# An antibody Fv against the nucleoid-associated protein TPE_2722

The target was TPE_2722, a nucleoid-associated protein from Treponema. Its site combined a glycine-rich loop, hydrophobic side chains on strands and helices, and several aspartates.

Target sequence: MNPFDLMKNAKEIQEKISSLKEDMEHESVEGVSGGGLVKLRLKASLQLESIELDPIAVDNRDVQMLEDLIRAAHNDAVIKLKELIQSKFGPLATGLPL

Starting Fv, heavy chain (HC) and light chain (LC): VH: QVQLQESGPGLVKPSETLSLTCTVSGGSISSRYSSWGWIRQPPGKGLEWIGSINHKEYPSYNPSLKSRVTISVDTSKNQFSLKMNSMTAADTAVYYCARQPYEKIDWPFIYRLGGFDYWGQGTLVTVSS VL: QSALTQPPSVSGAPGQRVAISCTGSSANSGGRSRIHWYQQLPRTAPKLLIYGNSKRPSGVPDRFSGSQSGTSASLVITGLQPEDEADYFCQSSDIVTLISVFGTGTKVTVL

Predicted complex (target, then binder):
């Protein structure tokens, strides 16, 4: 592999990264727990977009269940966001702090 | 009252996909507060939960089987289905479908998953050349 | 995922009391899971015997009872009858993950 091919490949990689970052600004993922008892949307910016709670999940005598459900839905969203980043950035996404 | 009946082939060749359907009668598969499961039992062995699908059509799967199992619902036919890829002789079993309601187990407004209260009769699936 | 461990077999004479344990982290008392019990007669589908740790469905005799404490649950059969000879399974479901686990099963023999 000659030096000119390396320079061209680096430029193409940089342009691809810029395009993917632009696409990602509008992406969000949905984390789910309890089979839809809690749904939350997490933006690629890590900003929480929305939370939806089913009445089954809400009980003043069992706040721990709701906490567990919210935590699980958030963790599910994080996994999906990492997978989305990996699918769009491929090898370049290695080591991203998420 | 609520009745479940499994249907599908009794013989599947190795590496092929099992496809089973459970027909629900005497109740709606879309009923809020219900979940619908598939459970299998190899001859002479115990029960193994394969997966379930709830009233929001959200599937859940046994982690050991998740990579090759799909459960889906057809509300127009009041049915739910199991597909299991890459069948082997170890998958020879009686396959059951069953209903699992959400129950108010502690008073009042507290729901938990109840037991599987209605079962189909089971269908033997043999994996053989 | 933790299995629910049951003794492989228990036995008793007619009229006696037998108990079946169900042990594992999936039986935990954290409030998300409940233990259910099933009776399976030979060549038949399982039948729900106990749900929610201790509740009996309509039609189940009161000689069947269930309890749960810590990471262990128990099914007790009093006044053992010949018709109670069957396999018994515990089971838990987690409302957060929706994962279900069946116990290893216990054969009850009536002597």
């Amino acid at each position: 592999m000659n030096p000119f091919d390396l320079m061209k490949n680096a430029k193409e990689i940089q342009e691809k990264i810029s395009s993917l970052k632009e696409d990602m600004e509008h992406e969000s993922v949905e984390g789910v727990s309890g089979g839809g008892l809690v749904k939350l949307r997490l933006k690629a910016s890590l900003q929480l977009e929305s939370i939806e709670l089913d009445p089954i999940a809400v009980d003043n005598r069992d706040v721990q269940m709701l906490e567990d459900l919210i935590r699980a839905a958030h963790n599910d969203a994080v996994i999906k966001l990492k997978e989305l980043i990996q699918s769009k950035f491929g090898p370049l996404a290695t080591g991203l702090p998420l | 009252q609520v009745q479940l009946q499994e249907s599908g082939p009794g013989l599947v060749k190795p590496s092929e996909t099992l496809s089973l359907t459970c027909t629900v009668s005497g109740g709606s598969i879309s009923s809020r507060y219900s979940s619908w499961g598939w459970i299998r039992q190899p001859p002479g062995k115990g029960l193994e939960w394969i997966g379930s699908i709830n009233h929001k059509e959200y599937p859940s799967y046994n982690p050991s089987l998740k990579s090759r199992v799909t459960i889906s619902v057809d509300t127009s036919k009041n049915q739910f289905s199991l597909k299991m890829n890459s069948m082997t002789a170890a998958d020879t079993a009686v396959y059951y479908c069953a209903r699992q309601p959400y129950e108010k187990i502690d008073w009042p407004f507290i729901y938990r998953l109840g037991g599987f209260d209605y079962w189909g009769q089971g269908t033997l699936v043999t994996v053989s050349s | 995922q933790s299995a629910l461990t049951q003794p492989p077999s228990v036995s008793g004479a007619p009229g006696q009391r037998v108990a079946i344990s169900c042990t594992g982290s999936s039986a935990n008392s954290g409030g998300r899971s409940r233990i259910h019990w099933y009776q399976q007669l030979p060549r038949t589908a399982p039948k729900l015997l106990i749900y929610g740790n201790s509740k009996r469905p309509s039609g189940v005799p009161d000689r069947f009872s269930g309890s749960q404490s810590g990471t262990s649950a128990s099914l007790v059969i009093t006044g053992l009858q010949p018709e109670d000879e069957a396999d018994y399974f515990c089971q838990s479901s987690d409302i957060v993950t929706l994962i279900s686990v069946f116990g290893t099963g216990t054969k009850v023999t009536v002597l």

Numbering runs sequentially along each chain, and residues without an HC or LC label belong to the target. All structures and binding outcomes here were computed predictions, not measurements.

## The glycine loop and its surroundings

After HC Y58->T, HC Y102->D and LC L98->G, predicted affinity was lower than for the starting design. Originally, HC Y58 lay against V32 and G35, HC Y102 against I56, and LC L98 against G34 and G35. The variant could not be placed reliably, so lost packing from three smaller side chains was only a plausible explanation.

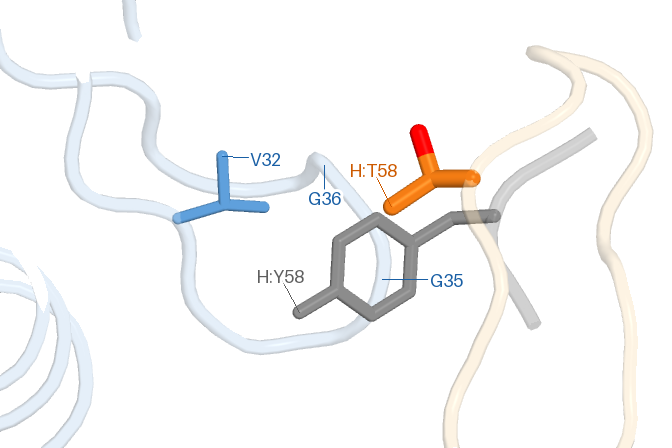
HC Y58->T near V32, G35 and G36, with the old side chain gray, the new one orange and target residues blue. Dashes in these pictures mark polar contacts in a single prediction; the description keeps to bonds found in a majority of the models.

The variant with HC I110->R, LC R32->Q and LC V96->H also behaved as a weaker binder in the model. HC I110 had touched D59, and LC R32 had formed a salt bridge with D68. LC V96 had rested on D68 and L69 while its backbone hydrogen-bonded to G34. With no trustworthy pose, the cause remained open.

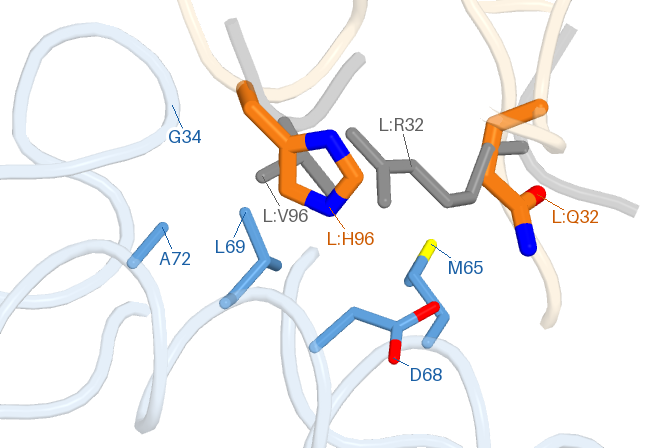
LC V96->H and LC R32->Q near G34, D68 and L69.

Under HC Y58->R alone, the predicted interface became weaker, and its geometry was uncertain. Glycines leave backbone exposed for a flat ring to cover, so tyrosine probably suited V32 and G35 better than flexible arginine did.

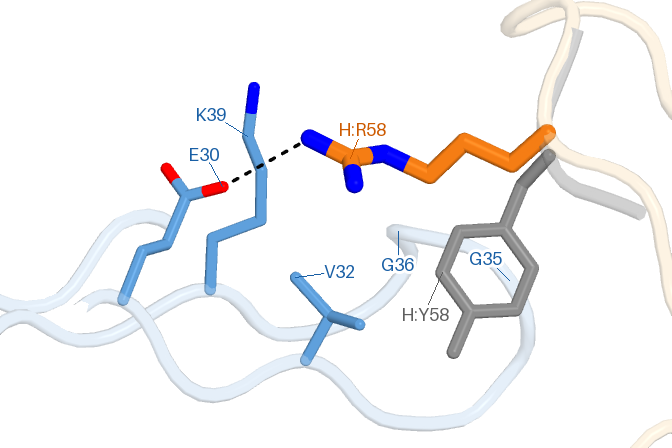
HC Y58->R near E30, V32, G35 and K39.

## The hydrophobic patch and the acidic rim

With HC Y111->L in place, predicted binding was far stronger than for the starting design. Tyrosine at this CDR-H3 position had touched only I56, whereas leucine reached L37 too, suggesting a better fit between these aliphatic side chains. HC Y33 gained packing and a hydrogen bond with D54. HC K56 lost its packing there but hydrogen-bonded to the G36 backbone. This became the best design so far.

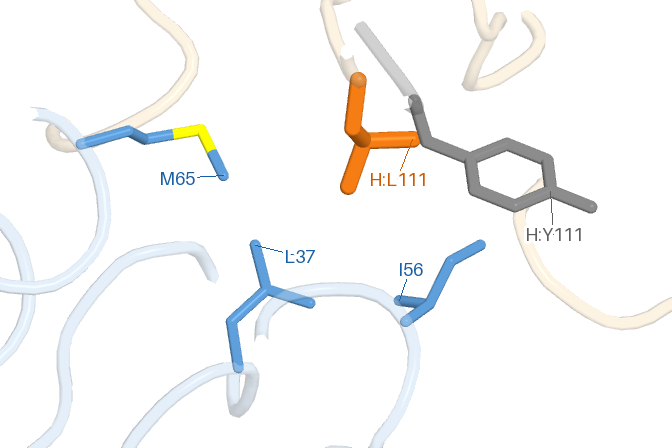
HC Y111->L beside L37, I56 and M65.

After HC R32->F, HC L111->G and HC R112->S, predicted affinity was much lower, and no dependable pose emerged. HC R32 had already lost its initial salt bridge with D54. The likelier costs were therefore removing the leucine from L37 and I56 and the HC R112 salt bridge from D62.

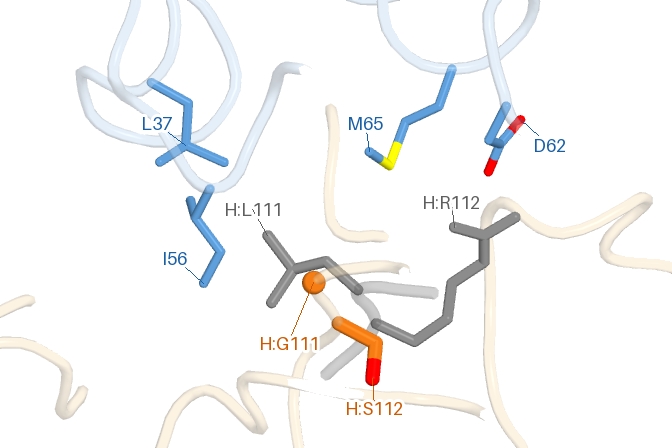
HC L111->G and HC R112->S near L37, I56 and D62.

Variant HC I110->T was modelled as equivalent to the best design so far and was not kept. Isoleucine by now rested on D62, and threonine did likewise. Both branch at the beta carbon, which may have been enough at this polar edge.

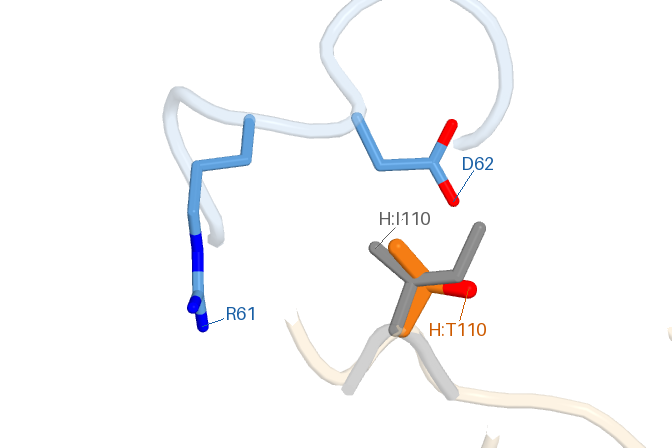
HC I110->T beside R61 and D62.

Under LC R32->N, LC K55->N and LC L98->Q, the predicted interface became stronger, and all three were carried forward. LC N32 replaced the salt bridge and packing at D68 with a hydrogen bond, which a short amide can readily donate to a carboxylate. LC Q98 covered G34 and G35 as leucine had, and LC position 55 had no steady contact either way. No single mutation could be credited.

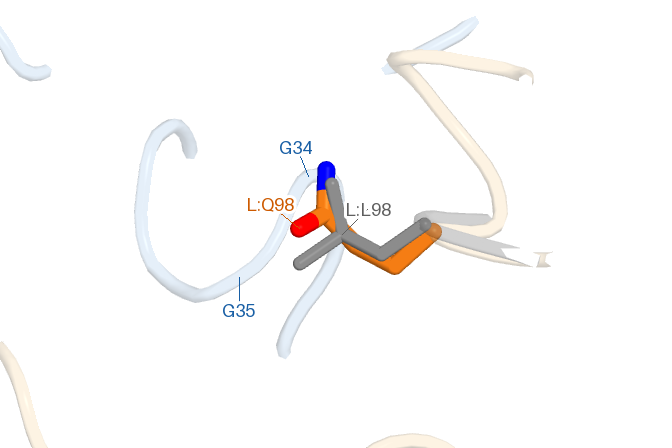
LC L98->Q against G34 and G35.

With HC P108->W in place, predicted binding was about the same as for the best design so far, so proline stayed. Packing on R61 disappeared, but the backbone hydrogen bond to it survived, suggesting that the main chain mattered more here.

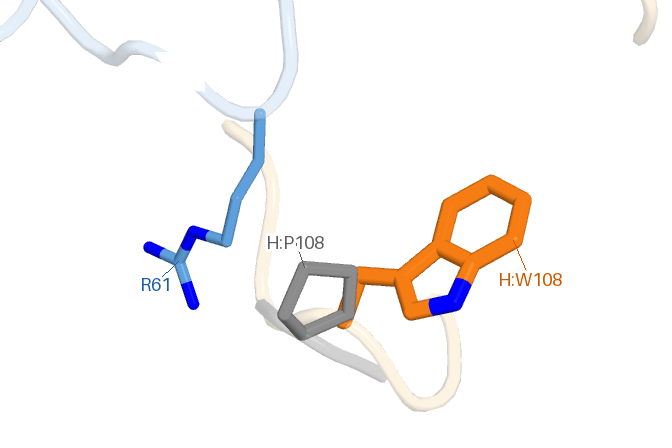
HC P108->W beside R61.

## Contacts around the glycine loop

After HC Y58->H, HC Y102->F and LC N32->I, predicted affinity was far lower. HC Y58 had by then been hydrogen-bonding to E30 and K39 and packing on V32, G35, G36 and K39. The shorter histidine kept only V32 and G35. LC I32, lacking a polar side chain, lost D68, and HC K56 lost its bond to G36. New contacts, including HC F102 on L37, apparently did not compensate.

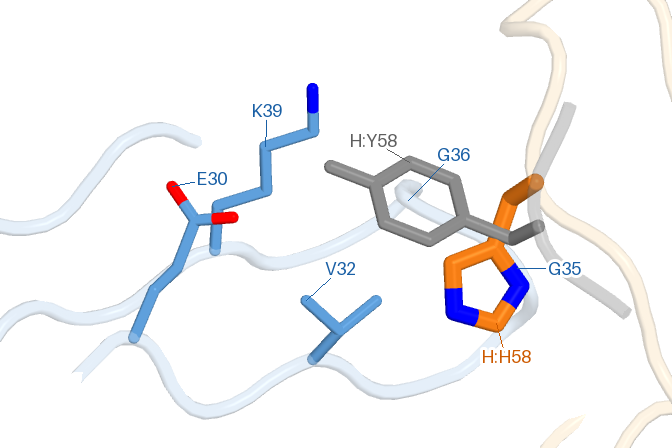
HC Y58->H near E30, V32, G35, G36 and K39.

The variant with HC L111->Y, LC N32->R and LC Q98->L behaved as a severely compromised binder in the model. All three restored starting residues. Tyrosine still touched I56 and leucine still covered G34 and G35, but arginine only grazed D68. Hydrogen bonds from HC K56 to G36 and HC Y58 to K39 also vanished, suggesting effects beyond the mutated positions.

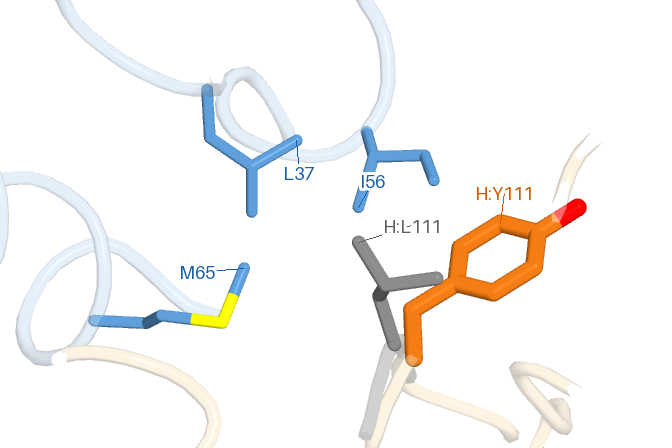
HC L111->Y beside L37, I56 and M65.

Under HC S34->L, HC I105->L and LC Q98->L, the predicted interface became neither stronger nor weaker, and none was kept. Neither HC position made steady contact. HC Y102 gained a hydrogen bond to the G34 backbone, while HC Y58 lost its bond to K39. Either LC residue covered the glycines, so glutamine seemed dispensable.

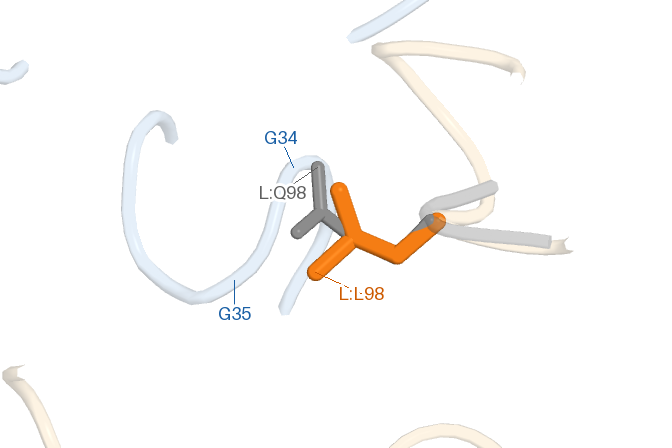
LC Q98->L against G34 and G35.

## The heavy-chain loops and their light-chain neighbors

With HC R32->D, HC D106->P and HC W107->K in place, predicted binding was stronger than for the best design so far, and all three were retained. None touched the target steadily, before or after. However, HC K104 gained a salt bridge with D59, and the backbone bond to R61 moved from HC P108 to HC F109. HC Y33 lost packing on D54, and HC Y58 its bond to K39. The benefit was presumably indirect, perhaps through reshaping CDR-H3.

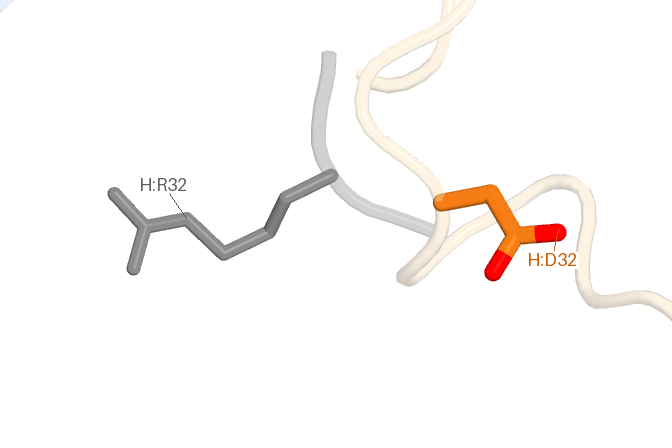
HC R32->D, with the old binder laid onto the new pose and no target residue close enough to draw.

After HC K56->P, HC L111->H and LC V96->R, predicted affinity was far lower, with no credible pose. Proline could not replace the lysine's salt bridge with D54 or its hydrogen bond to G36. The other mutations put polar groups where aliphatic side chains had met L37, I56 and L69. Any of these could have contributed.

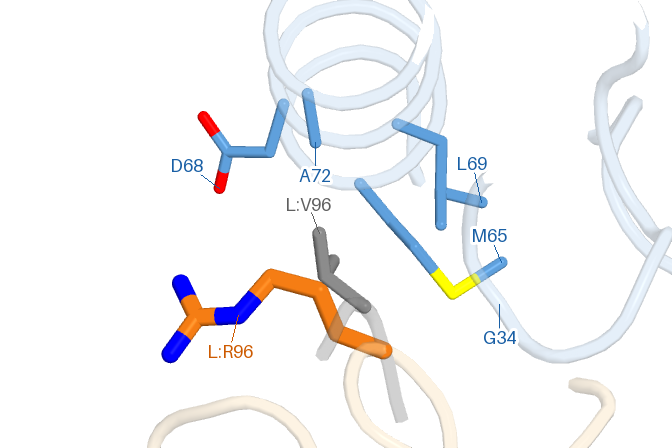
LC V96->R near G34, D68 and L69.

The variant with HC Y33->F, HC F109->G and HC I110->V was predicted to match the best design so far and was not adopted. Phenylalanine lost the hydrogen bond to D54 but stayed on I56. Glycine preserved the backbone bond to R61, and valine still touched D62. These side chains therefore appeared fairly forgiving.

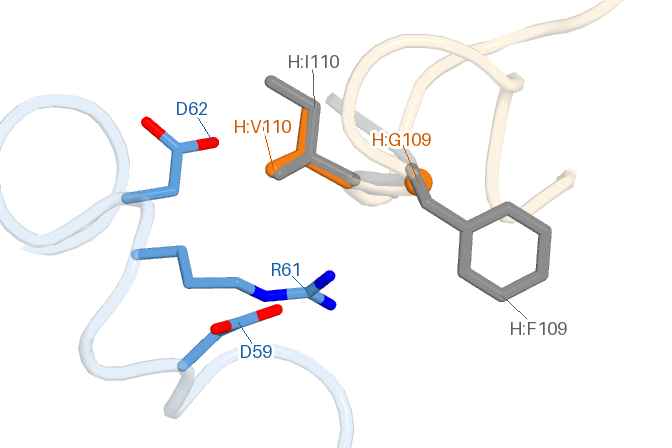
HC I110->V and HC F109->G near D59, R61 and D62.

Under HC Y33->F, HC L111->I and LC I95->L, the predicted interface became weaker, so these were discarded. HC I111 kept I56 but exchanged L37 for M65, while LC L95 retained both L37 and M65. HC F33 again lost the bond to D54. Because that loss had been tolerated in the preceding variant, altered branching on the hydrophobic patch was the likelier cause.

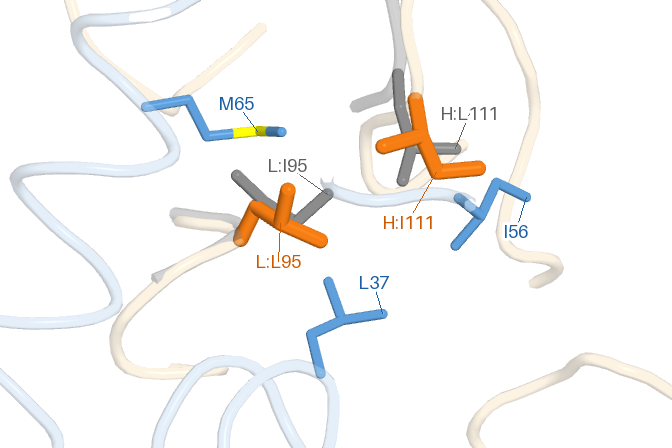
LC I95->L and HC L111->I against L37, I56 and M65.

## What the target favored

The best design overall carried HC R32->D, D106->P, W107->K and Y111->L, plus LC R32->N, K55->N and L98->Q. It was predicted to bind far better than the starting design, with a confidently modelled interface.

Final sequence: VH: QVQLQESGPGLVKPSETLSLTCTVSGGSISSDYSSWGWIRQPPGKGLEWIGSINHKEYPSYNPSLKSRVTISVDTSKNQFSLKMNSMTAADTAVYYCARQPYEKIPKPFILRLGGFDYWGQGTLVTVSS VL: QSALTQPPSVSGAPGQRVAISCTGSSANSGGNSRIHWYQQLPRTAPKLLIYGNSNRPSGVPDRFSGSQSGTSASLVITGLQPEDEADYFCQSSDIVTQISVFGTGTKVTVL

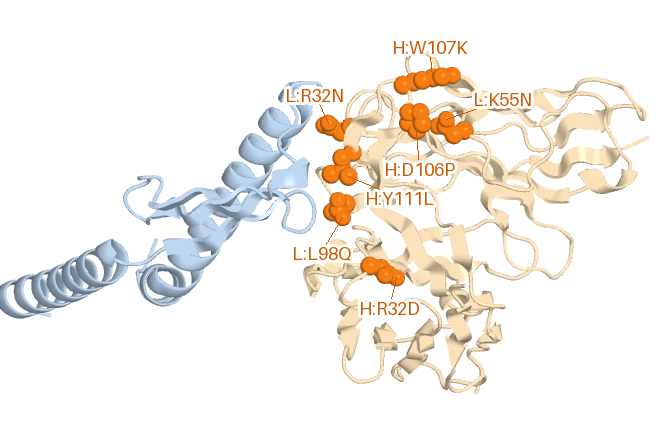
The final complex, with the target pale blue, the binder pale orange and side chains differing from the start as orange spheres.

The predictions favored leucine at HC 111 against L37 and I56, the only single mutation that helped, and tyrosine at HC 58 across V32 and the glycine loop. LC I95 and LC V96 added aliphatic packing on L37, M65 and L69. Around this core, the favored design paired HC K56 with D54, HC K104 with D59, HC R112 with D62 and a neutral amide, LC N32, with D68, although none of these was tested alone.

HC 108 to 110 and LC 98 tolerated the substitutions tried. The predictions argued against tyrosine at HC 111 and arginine at HC 58 and, less directly, against stripping away packing side chains, placing polar groups on the hydrophobic patch, or removing the aspartates' charged partners in the heavy chain.